Target, the citrate lyase acyl carrier protein from Bacillota: MEIKKAAVAGTMESSDVYVEIKPASDIAVQIESVVAQQFGEEIERVVRQVLEENGVKGAHVSLNDKGAVECVIRARVETAIRRGEGERDQ

Starting binder, a nanobody (VHH): EVQLLESGGGEVQPGGSLRLSCAASGFTISDYVMSWYRQAPGKQREWVSIIQTDGETDYAESVKGRFTISRDNAKNTLYLQMSSLRAEDTAVYYCARLGGFEPDDDDSFGKIYWGQGTLVTVKP

A model of the two together, with the target as the first chain:
């Protein structure tokens, strides 16, 4: 899949994660999280796994996590990818 | 320089309507994901609505059917049309610039730019 435009999923609310994605030539992931010291590595691994599973080869992704559980993190990243892919069918 | 200036807040009776405006300068509004958030006294800032760069919109469940986000690219202005207002809608409303098109991003990626806010009071 190719990221063609900037997109946002999720929110800055408690128990949610804010995800921003944009086109790039490489993969870069930025993470801020209320639990970064304990779980930052795990969150980044999950994000990179979702990118790989969707075949994303070029994207910059920024996350601001307010305590989301893993399934929410996955869902928001997948939604951001879909929104960033956008106009492929048109 | 990025600036966001909200206006249109005020006092209104329950069931009333207001239209909030957010005048943007320093960037082209249609190149960015734009959003409204609000903060009631003693509460955390909560999401209200979003408009993506392609025009797709979404709303918090508590405001669906009552609020409409829109933009006017010629005026570089974001709007929030609020109707059927309730006491729980009382808050300071903030315009936010989120992610954008700039592939050669410098300091803006992952940053949220907030306006100063405009107060909406729904009186009993």
């Amino acid at each position: 899949m190719e990221i063609k435009k900037a997109a946002v999923a999720g929110t800055m609310e408690s128990s949610d994660v804010y995800v921003e994605i944009k086109p790039a030539s490489d993969i870069a992931v930025q993470i801020e999280s209320v639990v970064a010291q304990q779980f930052g590595e795990e969150i980044e691994r999950v994000v990179r796994q979702v990118l790989e599973e969707n075949g994303v080869k070029g994207a910059h992704v920024s996350l601001n996590d307010k305590g989301a559980v893993e399934c929410v993190i996955r869902a928001r990243v997948e939604t951001a990818i879909r929104r960033g892919e956008g106009e492929r069918d048109q | 320089e990025v600036q966001l200036l909200e206006s249109g807040g005020g006092e209104v009776q329950p069931g009333g309507s207001l239209r909030l405006s957010c005048a943007a300068s320093g960037f082209t509004i249609s190149d960015y994901v734009m959003s409204w958030y609000r903060q009631a006294p003693g509460k955390q800032r909560e999401w209200v609505s979003i408009i993506q760069t392609d025009g797709e919109t979404d709303y918090a469940e508590s405001v669906k059917g009552r609020f409409t986000i829109s933009r006017d690219n010629a005026k570089n202005t974001l709007y929030l049309q609020m109707s059927s207002l309730r006491a729980e809608d009382t808050a300071v409303y903030y315009c936010a610039r989120l992610g954008g098109f700039e592939p050669d991003d410098d300091d803006s990626f992952g940053k949220i730019y907030w306006g100063q806010g405009t107060l909406v009071t729904v009186k009993p």

The site on the target spans strands bearing Val8, Tyr18, Glu20, Lys22, Gln30 and His60 to Ser62, loop residues including Lys5 and Thr11 to Ser14, and the helix residues Arg82 and Arg83. Numbering is sequential along each chain and follows no antibody scheme.

Nothing here is measured experimentally: structures and binding effects alike are computational predictions. Each trial alters the working design, meaning the best binder so far, and is judged against it.

## Trial 1: position 52

What happens when binder Gln52, in CDR2, changes to Trp?

Prediction: The variant underperforms badly in silico, and Gln52 stays. Glutamine hydrogen bonds to the backbone of target Val8, whereas the Trp variant cannot be placed reliably on the target. The bulky indole probably cannot reproduce that bond in the space available.

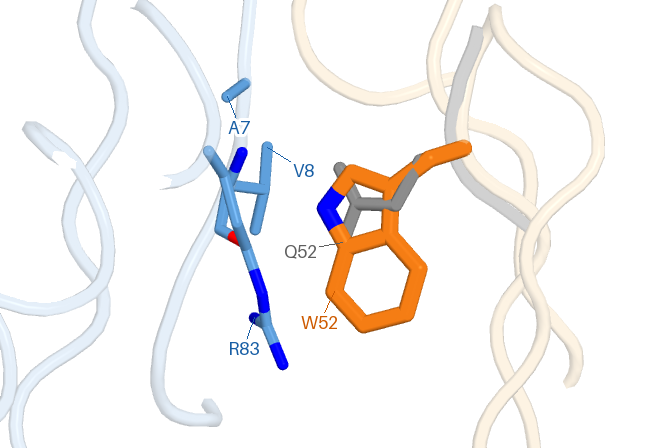
Gln52 to Trp, laid onto the earlier design's pose, with the old side chain gray, the new one orange, and target Ala7, Val8 and Arg83 blue. Dashes in these pictures mark polar contacts in a single prediction; the text follows the consensus of the predictions, so the two can differ.

## Trial 2: position 52

How does Gln52 to Glu fare?

Prediction: Predicted affinity falls steeply, so Gln52 is again retained. No dependable complex emerges. Glutamate has nearly the shape of glutamine but lacks its hydrogen bond donor, suggesting that the backbone of target Val8 needs the neutral amide as its partner.

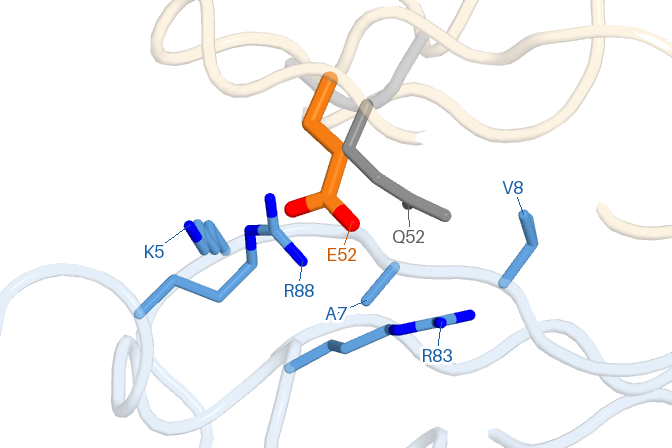
Gln52 to Glu, with target Lys5, Ala7, Val8, Arg83 and Arg88.

## Trial 3: position 98

What is the effect of Leu98 to Gly in the binder's CDR3?

Prediction: The variant is superior by the score and becomes the working design. Leucine rests against target Val8 and Tyr18, while glycine only grazes Tyr18 and Glu20. Binder Phe109 also gains a backbone hydrogen bond to target Gln30. Removing the side chain may let CDR3 settle more comfortably, outweighing the lost packing.

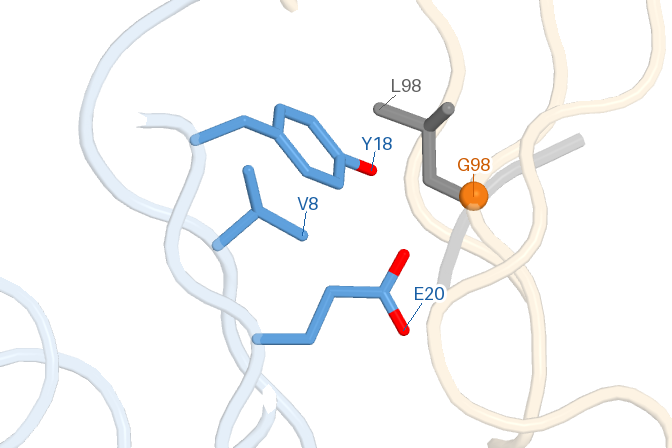
Leu98 to Gly, with target Val8, Tyr18 and Glu20.

## Trial 4: position 53

How does the binder respond to Thr53 to Phe in CDR2?

Prediction: The substitution is predicted to be deleterious and is dropped. Both residues make only glancing contact with target Ala6, but the salt bridge from binder Asp58 to target Arg83 disappears. The ring may disturb CDR2 while adding no useful packing.

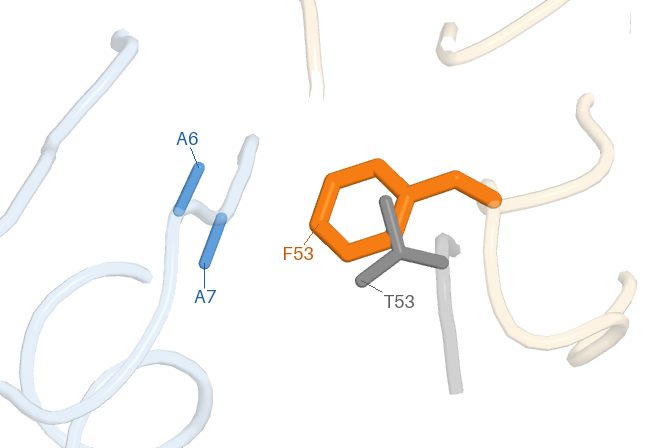
Thr53 to Phe, with target Ala6 and Ala7.

## Trial 5: position 101

What follows from Phe101 to Tyr in the binder's CDR3?

Prediction: Predicted affinity rises, and Tyr101 joins Gly98 in the working design. Phenylalanine at this stage only brushes target Ala6, whereas tyrosine lies against Lys5, Ala6 and Pro23. Its hydroxyl may suit the ring to these partly polar loops, although no new hydrogen bond is seen.

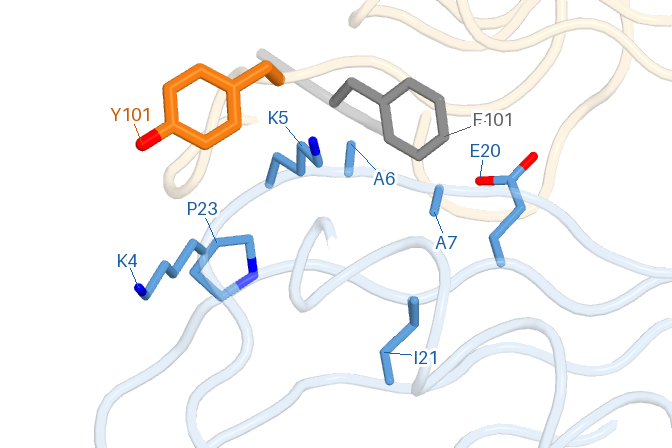
Phe101 to Tyr, with target residues including Lys5, Ala6 and Pro23.

## Trial 6: position 54

What does Asp54 to Trp do in the binder's CDR2?

Prediction: The variant is far inferior by the score, so Asp54 remains. Aspartate sits against target Lys5 and forms a salt bridge with it. Tryptophan touches Lys5, Ala7 and Arg83 but forfeits the charge pair, and binder Thr53 loses its hydrogen bond to the backbone of target Ala6. Broader contact apparently cannot replace these polar interactions.

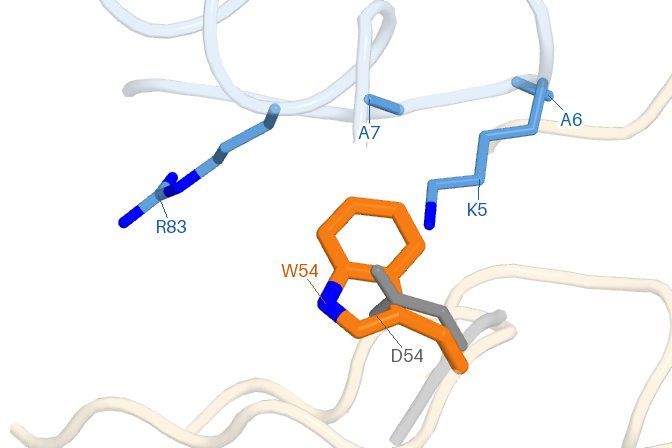
Asp54 to Trp, with target Lys5, Ala6, Ala7 and Arg83.

## Trial 7: position 112

How does Ile112 to Trp, in CDR3, affect the binder?

Prediction: It is predicted to be strongly deleterious and is set aside. Isoleucine nestles against target Met12 and Tyr18, while tryptophan leaves the binding arrangement uncertain. The indole is probably too large for this hydrophobic patch.

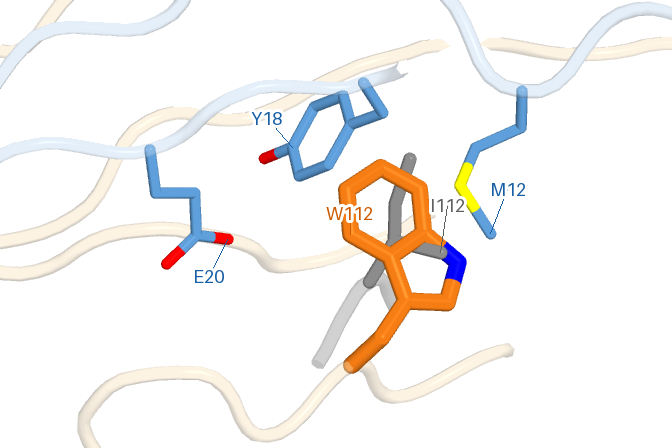
Ile112 to Trp, with target Met12, Tyr18 and Glu20.

## Trial 8: position 50

What comes of Ile50 to Tyr in the binder's CDR2?

Prediction: The substitution is predicted to be roughly neutral, and Ile50 stays. Tyrosine preserves isoleucine's contact with target Val8 and adds hydrogen bonds to the Gly10 backbone and Arg83. The cost of stripping water from these polar groups may cancel the gain.

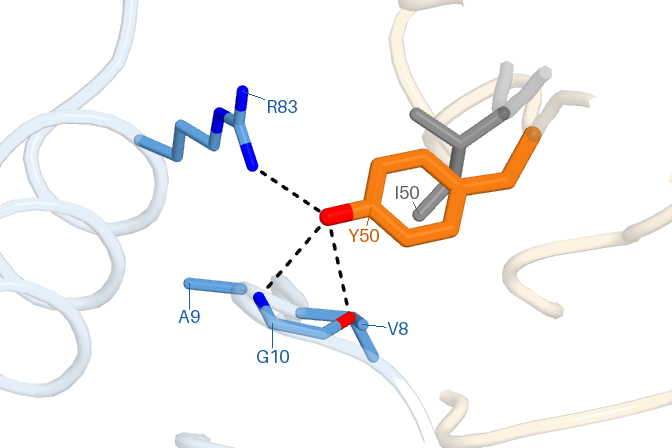
Ile50 to Tyr, with target Val8, Ala9, Gly10 and Arg83.

## Trial 9: positions 50 and 54

What if the binder's CDR2 receives both Ile50 to Arg and Asp54 to Leu?

Prediction: Predicted affinity falls sharply, and neither is kept. The original residues cover target Val8 and pair with target Lys5, while the variant has no reliable bound structure. A charge beside valine and the missing acid beside lysine could both hurt, but their effects cannot be separated here.

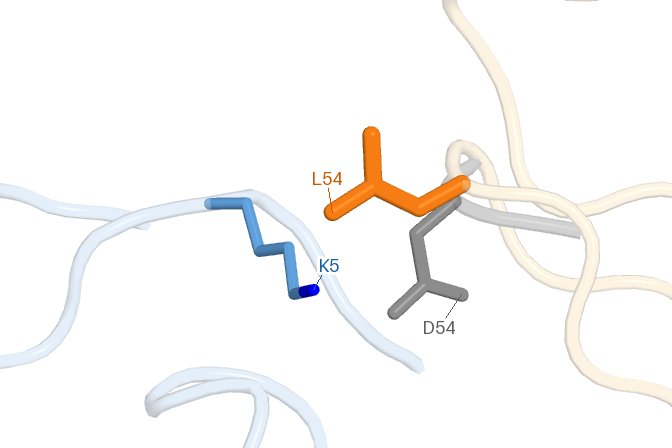
Asp54 to Leu, laid onto the earlier design's pose, with target Lys5.

## Trial 10: positions 109 and 112

How do Phe109 to Asp and Ile112 to Asn fare together in the binder's CDR3?

Prediction: The pair greatly underperforms in silico and is discarded. Phe109 lies across target Glu20, Lys22, Gln30 and His60 to Ser62, and Ile112 meets target Met12 and Tyr18. With small polar replacements, no trustworthy complex is found. Lost hydrophobic packing is a likely cause, though neither substitution can be singled out.

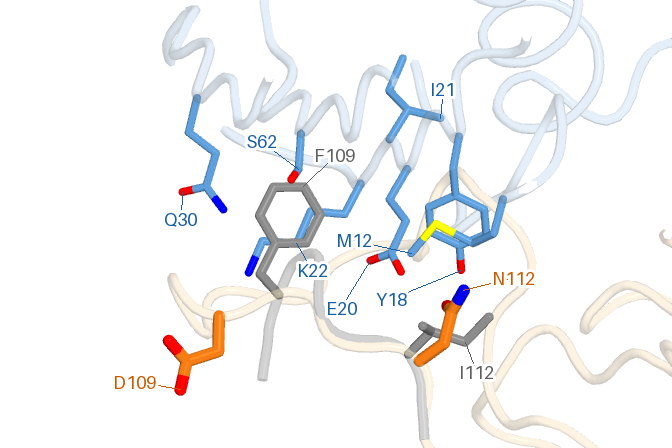
Phe109 to Asp and Ile112 to Asn, laid onto the earlier design's pose, with target residues including Met12, Tyr18, Glu20, Lys22 and Gln30.

## Trial 11: position 109

Where does Phe109 to Trp leave the binder?

Prediction: It is inferior by the score, and Phe109 stays. Tryptophan keeps most of the same target neighbours and reaches Ala28, but loses contact with Glu20 and the backbone hydrogen bond to Gln30. Binder Asp105 gains a backbone hydrogen bond to target Lys22, apparently too little to offset a poorer fit of the larger ring.

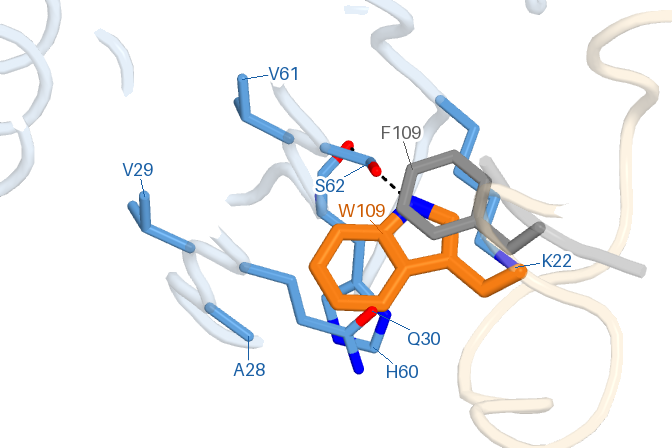
Phe109 to Trp, with target residues including Lys22, Ala28, Gln30 and His60.

## Trial 12: position 112

What is the result of Ile112 to Phe in the binder?

Prediction: Predicted affinity falls a long way, so Ile112 is retained. Both side chains press against target Met12 and Tyr18, and the contacts alone do not explain the difference. Together with the Trp result, it suggests that aromatic bulk fits poorly here.

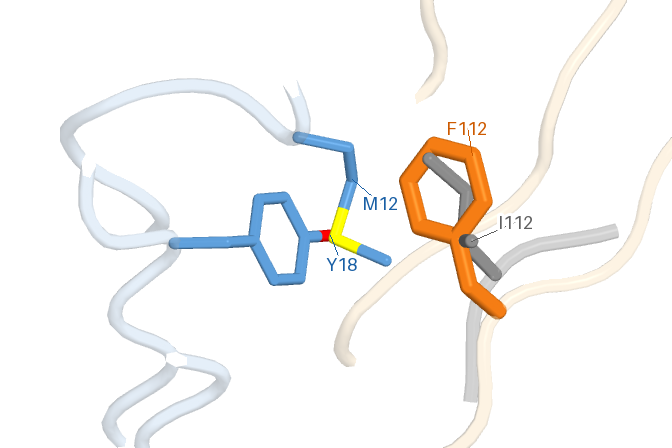
Ile112 to Phe, with target Met12 and Tyr18.

## Trial 13: positions 29 and 102

What happens when the binder combines Ile29 to Phe in CDR1 with Glu102 to Asp in CDR3?

Prediction: The variant greatly outperforms the working design in silico, and both substitutions are carried forward. Position 29 has no lasting target contact before or after, and Asp102 gives up glutamate's faint contact with target Lys22.

Elsewhere, binder Glu56 gains a salt bridge to target Arg83 and binder Tyr101 settles against target Lys22, while binder Thr53 loses its hydrogen bond to the target Ala6 backbone. The benefit may come indirectly from reshaped loops, and cannot be assigned to either substitution alone.

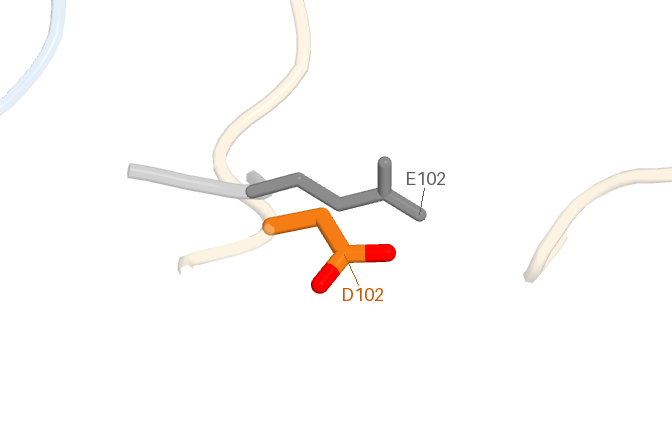
Glu102 to Asp, with no target residue near enough to be drawn.

## Trial 14: position 98

How does the binder respond to Gly98 to Lys in CDR3?

Prediction: The substitution is predicted to be highly deleterious, and Gly98 remains. Glycine lightly touches target Val8, Tyr18 and Glu20, whereas the lysine variant finds no convincing placement despite the nearby acid. Since leucine also trails glycine, there is probably little room for a side chain.

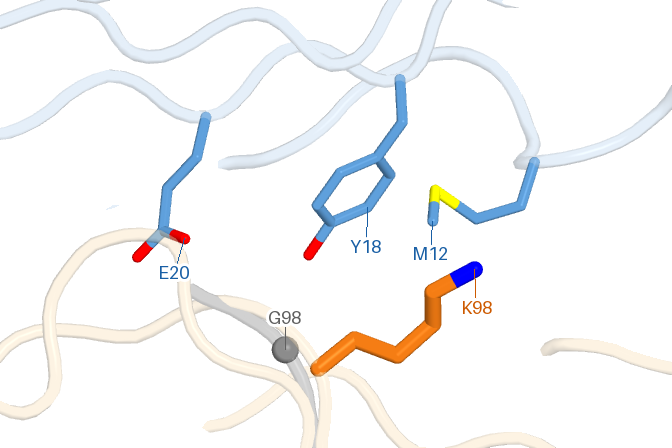
Gly98 to Lys, with target Met12, Tyr18 and Glu20.

## Trial 15: position 112

What is the effect of Ile112 to Val in the binder?

Prediction: Predicted affinity is essentially unchanged, and the working design keeps Ile112. Valine maintains the packing against target Met12 and Tyr18, suggesting that a compact, branched aliphatic side chain is enough.

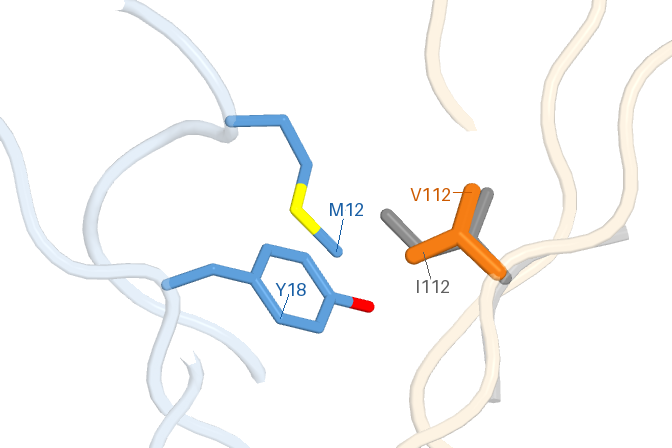
Ile112 to Val, with target Met12 and Tyr18.

## Trial 16: position 109

How does the binder fare with Phe109 to Gln?

Prediction: It underperforms by a wide margin in silico, so Phe109 stays. Phenylalanine now spans target Glu20 to Lys22, Gln30 and His60 to Ser62. Glutamine packs against only Lys22 and Ser62 and hydrogen bonds to the His60 backbone. That bond seems a poor exchange for a flat ring covering the strands.

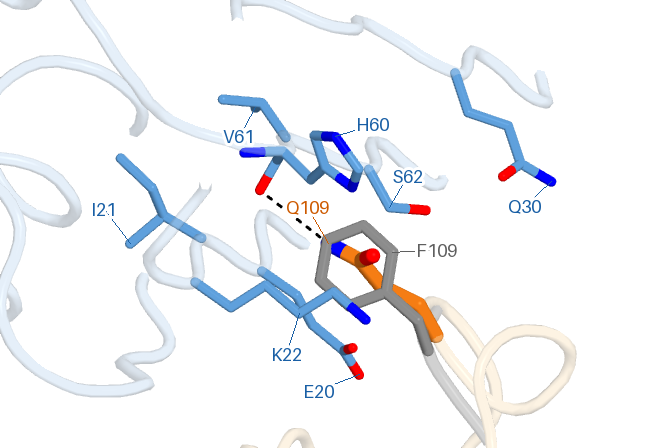
Phe109 to Gln, with target Glu20 to Lys22, Gln30 and His60 to Ser62.

## The resulting design

The best design overall carries Ile29 to Phe, Leu98 to Gly, Phe101 to Tyr and Glu102 to Asp. It is far superior to the start by the score, and its interface is predicted with confidence.

Its sequence: EVQLLESGGGEVQPGGSLRLSCAASGFTFSDYVMSWYRQAPGKQREWVSIIQTDGETDYAESVKGRFTISRDNAKNTLYLQMSSLRAEDTAVYYCARGGGYDPDDDDSFGKIYWGQGTLVTVKP

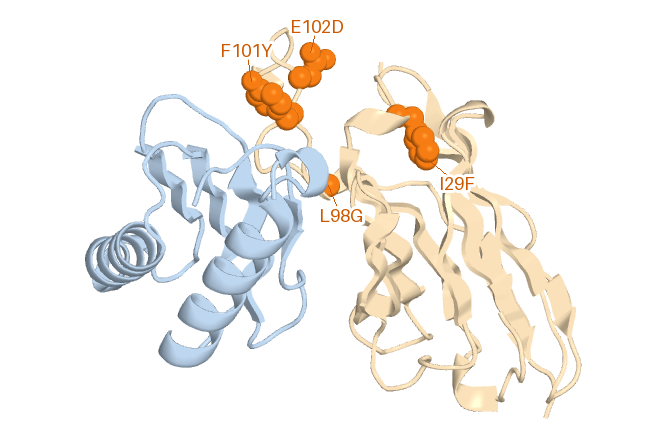
The whole final complex, with the target pale blue, the binder pale orange and the side chains that differ from the start as orange spheres.

## What this target wants

In CDR3, the predictions favor phenylalanine at 109 across the target's strands, isoleucine or valine at 112 against target Met12 and Tyr18, glycine at 98, and tyrosine at 101 beside target Lys22 and Pro23. Binder Phe29 and Asp102 are favored as a pair, although neither steadily touches the target.

In CDR2, they favor the Gln52 amide against the backbone of target Val8 and Asp54 opposite target Lys5, while position 50 accepts isoleucine or tyrosine. Other modelled contacts are untested by substitution: binder Glu56 and Asp58 pair with target Arg83, binder Asp106 pairs with target Lys22, and framework Tyr37, Gln44 and Trp47 hold the target loop from Thr11 to Ser14.

The predictions argue against aromatic bulk at binder positions 52, 53, 54 and 112, long side chains at 98, an acid at 52, and a larger ring or polar side chain at 109. Overall, they favor close fit and intact polar pairings over simply adding contacts.